The starting design is a 76-residue helical minibinder against an HTH-type transcriptional regulator from Verrucomicrobiota.

Starting binder: DDDDDPEEVRRLFEKFLDATSYEDKIELMKAVKRAVLRDPDFKAATRDSPENRRLVEEILELTIQMLKQLLWFEKQ

Target, possibly one domain of the full protein: MTGPGAAAAEGELTPARRAFVETWGEMGSRWGISRTMAQIHALLMTQESPLSTDEIMELLQISRGNANMNLRELVAWSLVRKVVRLGERKDFYEAEKDIWKIFCNIVRERKRREITPLLEAFKELRGKAADSAEPPAFQEQLAELERFVRQAHQAMDKLSRLDNAHFIPFLLRTLDRKED

The two are predicted to dock like this:
Amino acid sequence: MTGPGAAAAEGELTPARRAFVETWGEMGSRWGISRTMAQIHALLMTQESPLSTDEIMELLQISRGNANMNLRELVAWSLVRKVVRLGERKDFYEAEKDIWKIFCNIVRERKRREITPLLEAFKELRGKAADSAEPPAFQEQLAELERFVRQAHQAMDKLSRLDNAHFIPFLLRTLDRKED
Amino acid sequence: DDDDDPEEVRRLFEKFLDATSYEDKIELMKAVKRAVLRDPDFKAATRDSPENRRLVEEILELTIQMLKQLLWFEKQ
Repeated sequence: MTGPGAAAAEGELTPARRAFVETWGEMGSRWGISRTMAQIHALLMTQESPLSTDEIMELLQISRGNANMNLRELVAWSLVRKVVRLGERKDFYEAEKDIWKIFCNIVRERKRREITPLLEAFKELRGKAADSAEPPAFQEQLAELERFVRQAHQAMDKLSRLDNAHFIPFLLRTLDRKED
Repeated sequence: DDDDDPEEVRRLFEKFLDATSYEDKIELMKAVKRAVLRDPDFKAATRDSPENRRLVEEILELTIQMLKQLLWFEKQ
């Protein structure tokens, strides 16, 4: 048996894996994450064993700084985890491969990064509007916008906590369009 | 209203998507909520997870409340 990561870093990706990495990178950038972040995530999803930073750099032809920055983000999103290996000084990384967990982690991070700050912004805006004696109609509009965003925040939180694959067949059947 | 209709949730959801007024969307989403909660596949999928069942019910109720907020914004 080869050591961890060495077998996975045979120097190049199969054509199918390369296409997946490239496609996922394009789709990720449309979702508002860096192309490189999406490509590292896709690369790690194709691997049976964790990869070191050096292996990721080699397979994707990216700098150490670029790899480290994006790996830090992927860990923060819980899409990738760092694997500790006693006796080795290198850091190794592996992707979460459960599609439902990936979805939930993305929803949770979008909520944390985008919706939570928006709620805080509305709290501040409402305070400023009250302090400035803004018209009651404007103050009511800000309150209702905050309420809407708060409800969206709650819905995203609950969605991200749905915790198992038992739900996926029901969800897919419900959302699936009836054929022809 | 047919409890035996295996496509009830999908059909109600499609009507919800096609509705053009928030008043209609609100009533259709209420119907979707009732249909989901009584759907045999949903009951089977959540049999061992009261938490998942509760979360889905709460998400559907939040959706109804958000539609009511959108109606409020439209009338301003």

All structures here are predicted, and each mutation's effect is inferred from those predictions rather than measured.

The binder lays its fourth helix along the target, from N52 near target L162 to W72 near target E140. Its first helix meets the target around T174 and L175, while binder F42 rests against target F167 and F170. Throughout, residues numbered 140 and above are the target's, and lower numbers are the binder's.

The first variant is Q69->V, and predicted affinity improves. On helix 4, Q69 hydrogen bonds to target E144 and leans on R147. Valine gives up that bond but packs against both residues and F148, and binder F73 picks up Q141. A compact nonpolar group probably suits this patch of aromatic ring and side-chain carbons. This becomes the current lead.

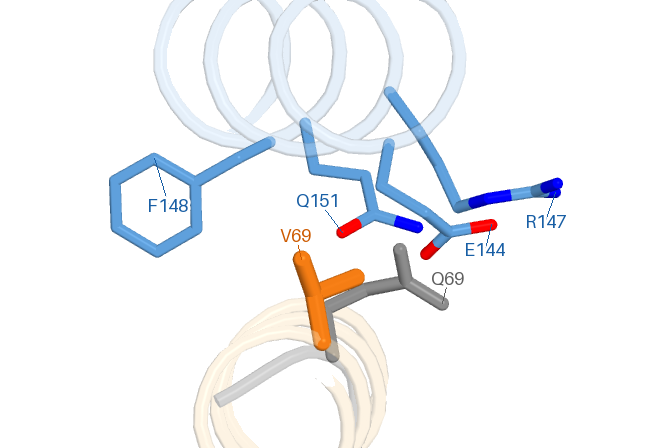
Q69->V beside target E144, R147 and F148, with the old side chain gray, the new one orange and target residues blue. Each close-up shows one of several predicted models, with close polar atoms joined by dashes; the text follows the consensus of the predictions, so the two can differ.

With V56->F, the binder is expected to bind about as strongly as the current lead. This helix 4 position keeps target F167 and exchanges L162 for L171, so the ring may simply trade one hydrophobic contact for another. Valine stays.

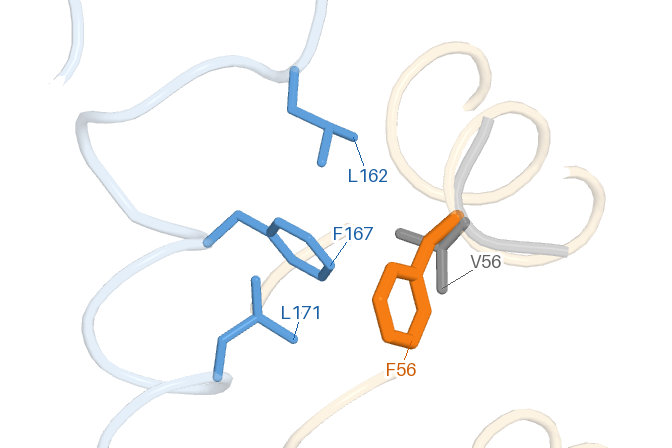
V56->F among target L162, F167 and L171.

E51->L + I59->Y makes the modelled binder stick far less tightly, and no reliable pose emerges. Leucine cannot keep E51's salt bridge to target R161, and tyrosine may be too bulky where I59 fits against K158 and L159. Either helix 4 change could be responsible, and neither is kept.

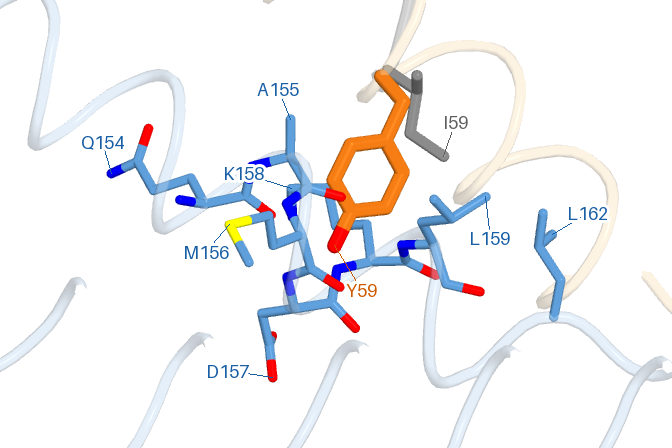
I59->Y laid onto the earlier pose, near target A155, K158 and L159.

Think of V69->A as a predicted downgrade. Alanine only grazes target F148 and loses valine's packing on E144 and R147, while binder F73 loses Q141. This suggests that valine's advantage comes from filling the space, beyond just removing glutamine's polar group. The current lead keeps V69.

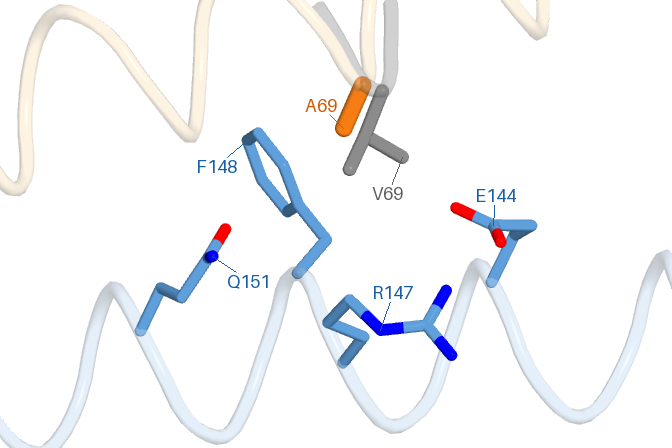
V69->A beside target E144, R147 and F148.

For the F13->W + L62->N variant, computed binding strength grows. On helix 1, tryptophan covers target L175 as phenylalanine did. On helix 4, L62 lies among the mostly polar Q151, Q154 and K158, and asparagine hydrogen bonds to them while still touching A155. Binder Q65 also gains Q151, though N52 loses its bond to the D163 backbone. Better polar matching at 62 is a plausible explanation, but the mutations are not tested separately. Both enter the current lead.

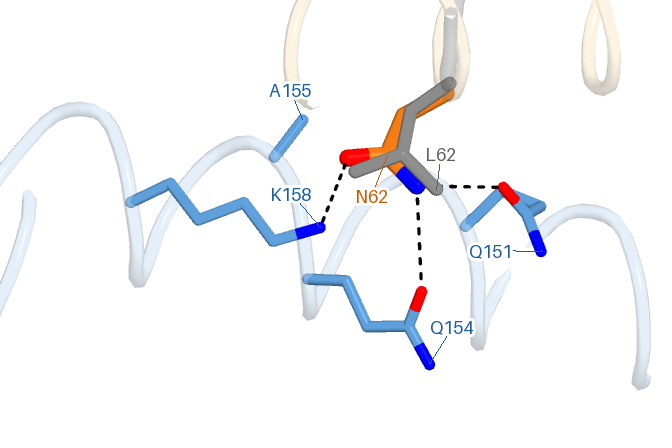
L62->N among target Q151, Q154, A155 and K158.

Once A45->Y + Q65->A is introduced, predicted binding is about the same. On helix 3, tyrosine trades alanine's contact with target F167 for H166, P169 and F170. On helix 4, A65 keeps Q151 but loses the hydrogen bond to R147. The effects may cancel or both be small, and the pair is dropped.

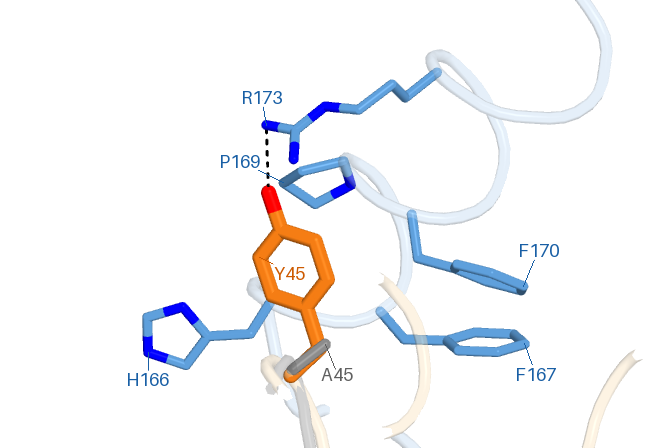
A45->Y near target H166, F167, P169 and F170.

After E51->K + F73->A, predicted affinity is greatly reduced, and the binder cannot be placed with confidence. E51 only brushes target R161 in the current lead, but lysine would bring a like charge near it. Further along helix 4, alanine removes the ring that lies on Q141, E144 and L145. Either could contribute, and both are discarded.

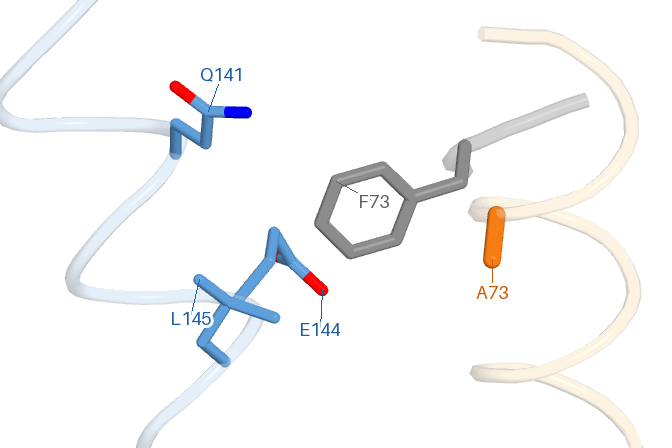
F73->A beside target Q141, E144 and L145.

If the binder carries D41->Q + S49->N + I59->V, it is expected to bind far less strongly, with no dependable pose. D41 on helix 3 gives up the charge that pairs with target R173, and valine shortens the side chain resting on K158 and L159. Loop residue S49 hardly reaches N164 to begin with. The causes can't be separated, and the current lead stands.

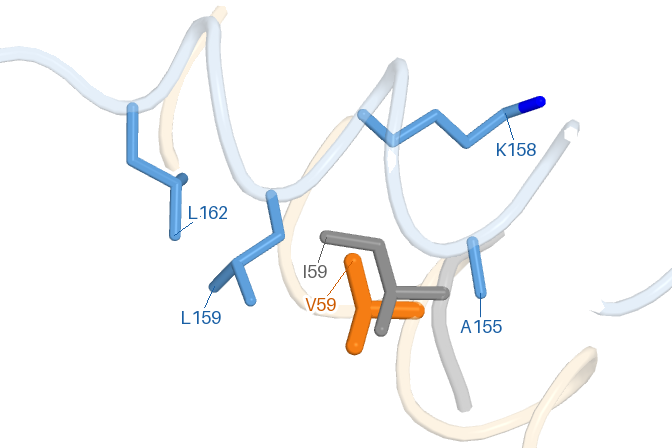
I59->V near target A155, K158, L159 and L162.

Put simply, W13->H + S49->Y makes the binder stick far less tightly in the prediction, and it docks differently. Position 13 leaves target L175 and just skims I168. Y49, whose predecessor sat near N164, now hydrogen bonds to E144 and lies against R147, F148 and Q151, the patch helix 4 normally occupies. New contacts can evidently come with a poorer overall arrangement. Neither mutation is kept.

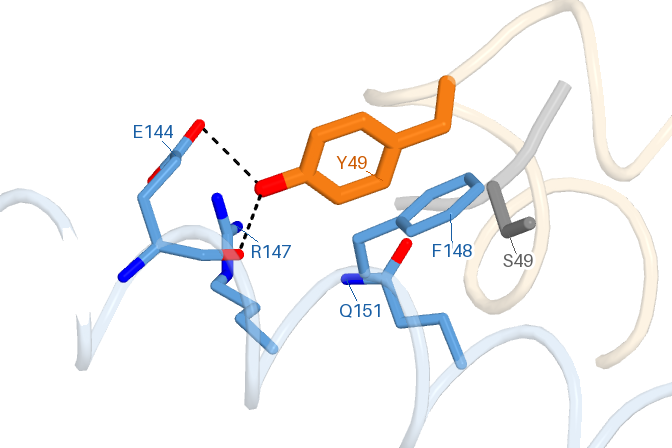
S49->Y near target E144, R147, F148 and Q151, with the old binder laid onto the variant's pose.

R10->Q + D41->E + L55->E amounts to a large predicted downgrade, leaving no trustworthy pose. In the current lead, R10 on helix 1 bonds to the backbone of target R173, and D41 pairs with its charge. L55 on helix 4 covers K158, R161 and L162. Glutamate might seem suited to those basic neighbors, but their long carbon stems may prefer leucine. That remains a guess with three changes at once, and all are dropped.

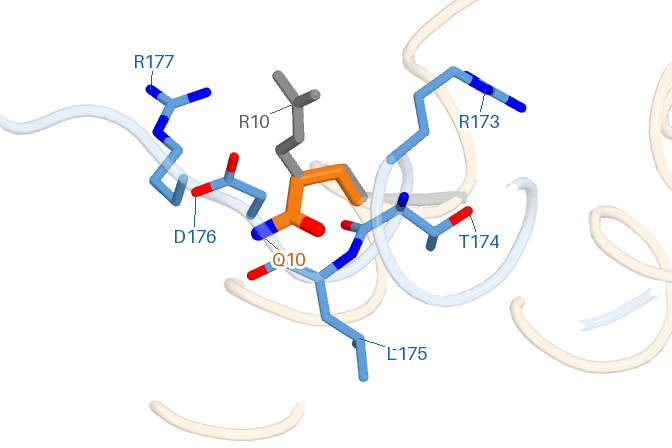
R10->Q laid onto the earlier pose, near target R173 through R177.

For M66->W + V69->E, modelled binding strength shrinks sharply, and the binder finds no convincing placement. M66 on helix 4 nestles against target F148, Q151 and A152, where rigid tryptophan may not fit. E69 would put a negative charge beside E144 and the F148 ring. The current lead is unchanged.

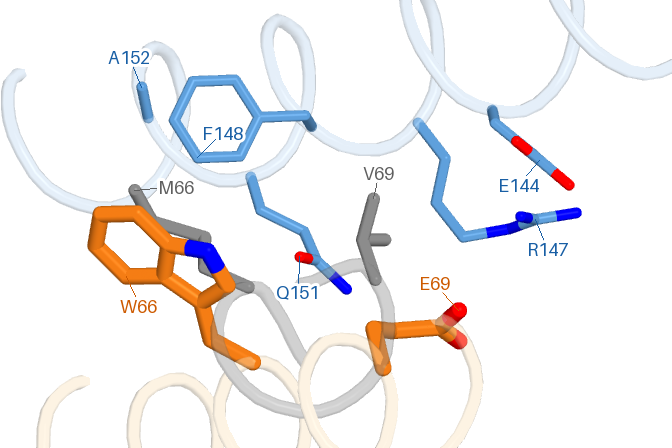
M66->W + V69->E beside target E144, R147, F148, Q151 and A152.

Once V9->Q + E14->W is introduced, the design is predicted to be a much weaker binder, again without a reliable pose. Both sit on helix 1, where V9 packs against target T174 and E14 lightly touches R177. Losing a small nonpolar contact or adding bulk at the rim could be the cause. Neither goes forward.

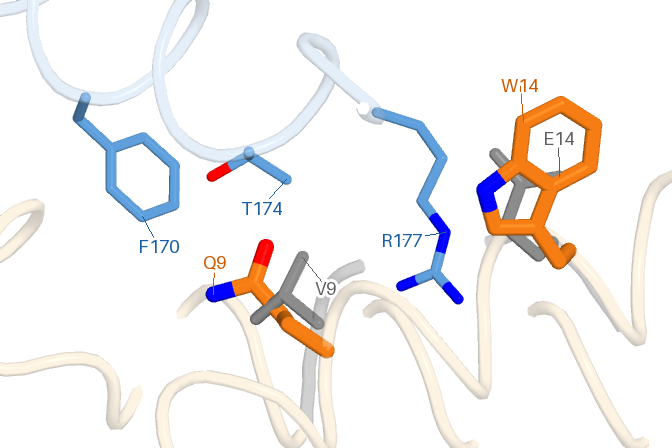
V9->Q + E14->W laid onto the earlier pose, near target F170, T174 and R177.

After I26->V + V56->F + F73->Y, predicted affinity improves. Position 26 on helix 2 has no consistent target contact either way. F56 reaches target F167 and L171, where V56 touches only L162, while Y73 loses the packing on E144 and L145 and scarcely meets Q141. Elsewhere, binder E7 gains a salt bridge to K178, although R10's like charge also comes close. D41 moves from R173 to F170, and V36 loses F170.

The contacts don't clearly explain the gain. V56->F alone was neutral earlier, so its partners or the changed background presumably matter. All three join the current lead.

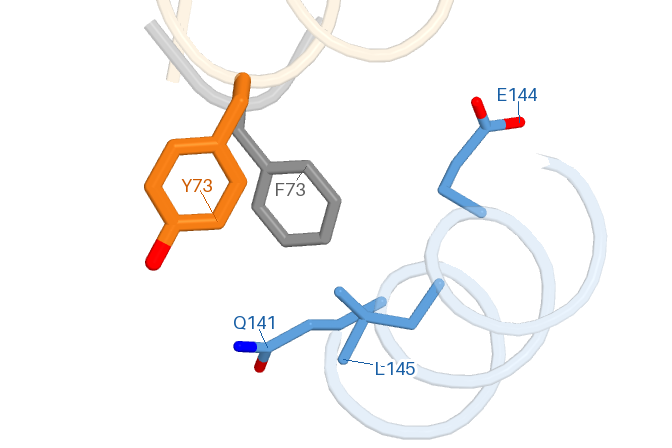
F73->Y beside target Q141, E144 and L145.

With F56->L + M66->D, the binder should bind far less strongly according to the prediction, which gives no firm pose. Leucine removes the ring against target F167 and L171, and aspartate puts a short, charged group where methionine meets F148 and A152. Burying that charge looks the more costly change, though it isn't isolated. Both are left behind.

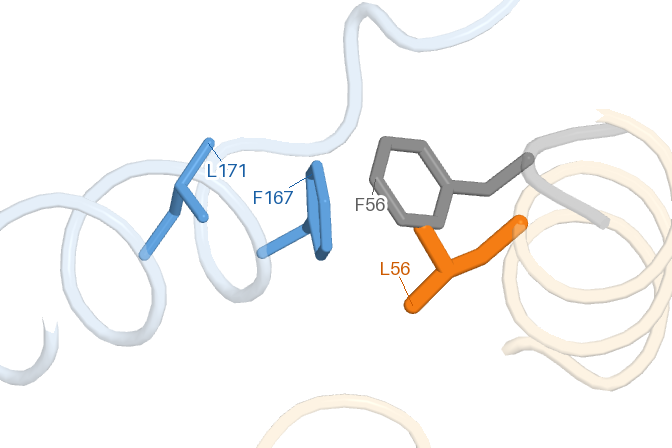
F56->L beside target F167 and L171.

N52->H + N62->T + Q65->M, all on helix 4, makes the modelled binder hold on far less tightly. H52 still packs near target L162 and F167 but lacks the bond N52 makes to the D163 backbone in the current lead. T62 loses the bonds to Q151, Q154 and K158, and M65 loses the one to R147. The salt bridge from E7 to K178 also goes. Stripping out this polar network probably explains the drop, and the current lead stays.

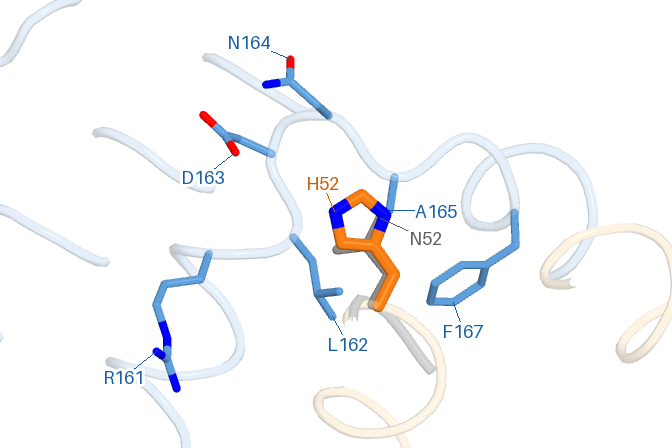
N52->H near target L162, D163, A165 and F167.

Count W13->F + E14->Q + V69->A as a downgrade in computed binding. F13 still touches target L175 but cannot donate the backbone hydrogen bond that W13 now makes. Q14 nearly loses R177, and A69 retains only F148. Binder D41 regains its salt bridge to R173, apparently without compensating. V69->A was already unfavorable alone, so the other two need not be at fault. None is retained.

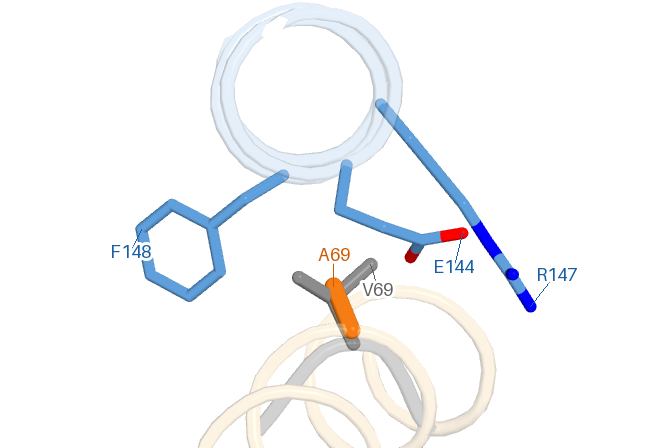
V69->A near target E144, R147 and F148.

For the E7->Q + V9->R + L55->Q variant, predicted binding strength falls. Q7, in the loop before helix 1, loses the salt bridge to target K178. R9 hydrogen bonds to T174 but sits near the like-charged R173, and Q55 keeps K158 while losing R161 and L162. Binder A45 and N52 also come off F167. Poorer charge pairing and thinner packing may both contribute, and the variant is set aside.

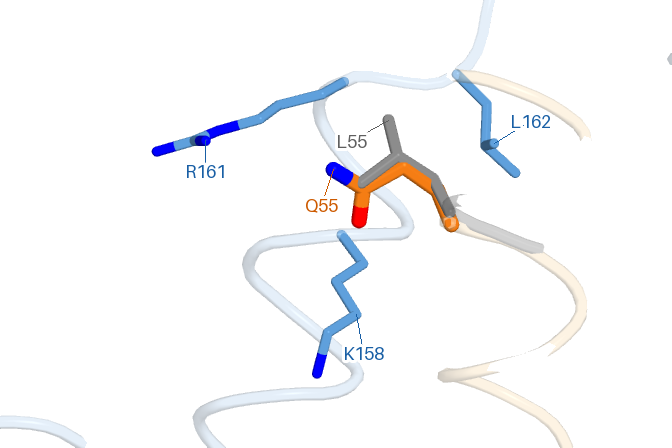
L55->Q beside target K158, R161 and L162.

The best design overall is therefore F13->W + I26->V + V56->F + L62->N + Q69->V + F73->Y, predicted to bind far better than the start and with a confidently modelled interface.

Final binder: DDDDDPEEVRRLWEKFLDATSYEDKVELMKAVKRAVLRDPDFKAATRDSPENRRLFEEILENTIQMLKVLLWYEKQ

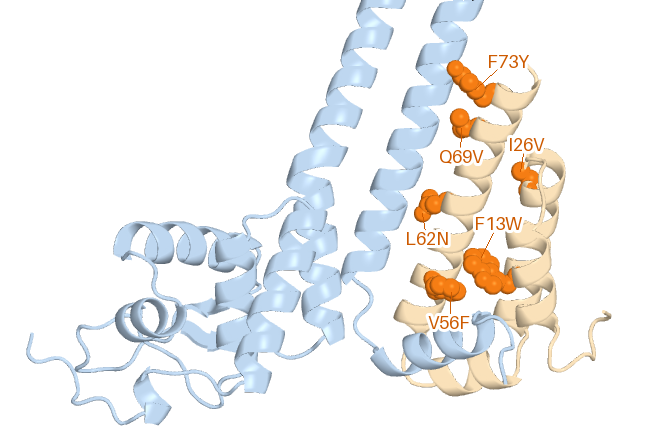
The final complex, with the target pale blue, the binder pale orange and side chains that differ from the start as orange spheres.

Against this target, the predictions favor a helix 4 that matches each patch it crosses. It carries nonpolar L55, F56 and I59 against the target surface from K158 to L171, and M66, V69 and L70 around target F148, with W72 beyond them at E140. Position 69 has the cleanest evidence, since valine beats both glutamine and alanine. Among these sit the hydrogen-bonding N52, N62 and Q65, plus acidic E58 against target K158. Outside that helix, the favored design has aromatic F42 on target F167 and F170, V9 and W13 on T174 and L175, and acidic E7 and D18 facing K178 and R177.

The predictions disfavor shrinking position 69. Less certainly, because those mutations came in groups, they also disfavor polar or charged replacements at 9, 55 and 66, a charge at 69, resizing 59 or 66, and removing the hydrogen bonds along helix 4.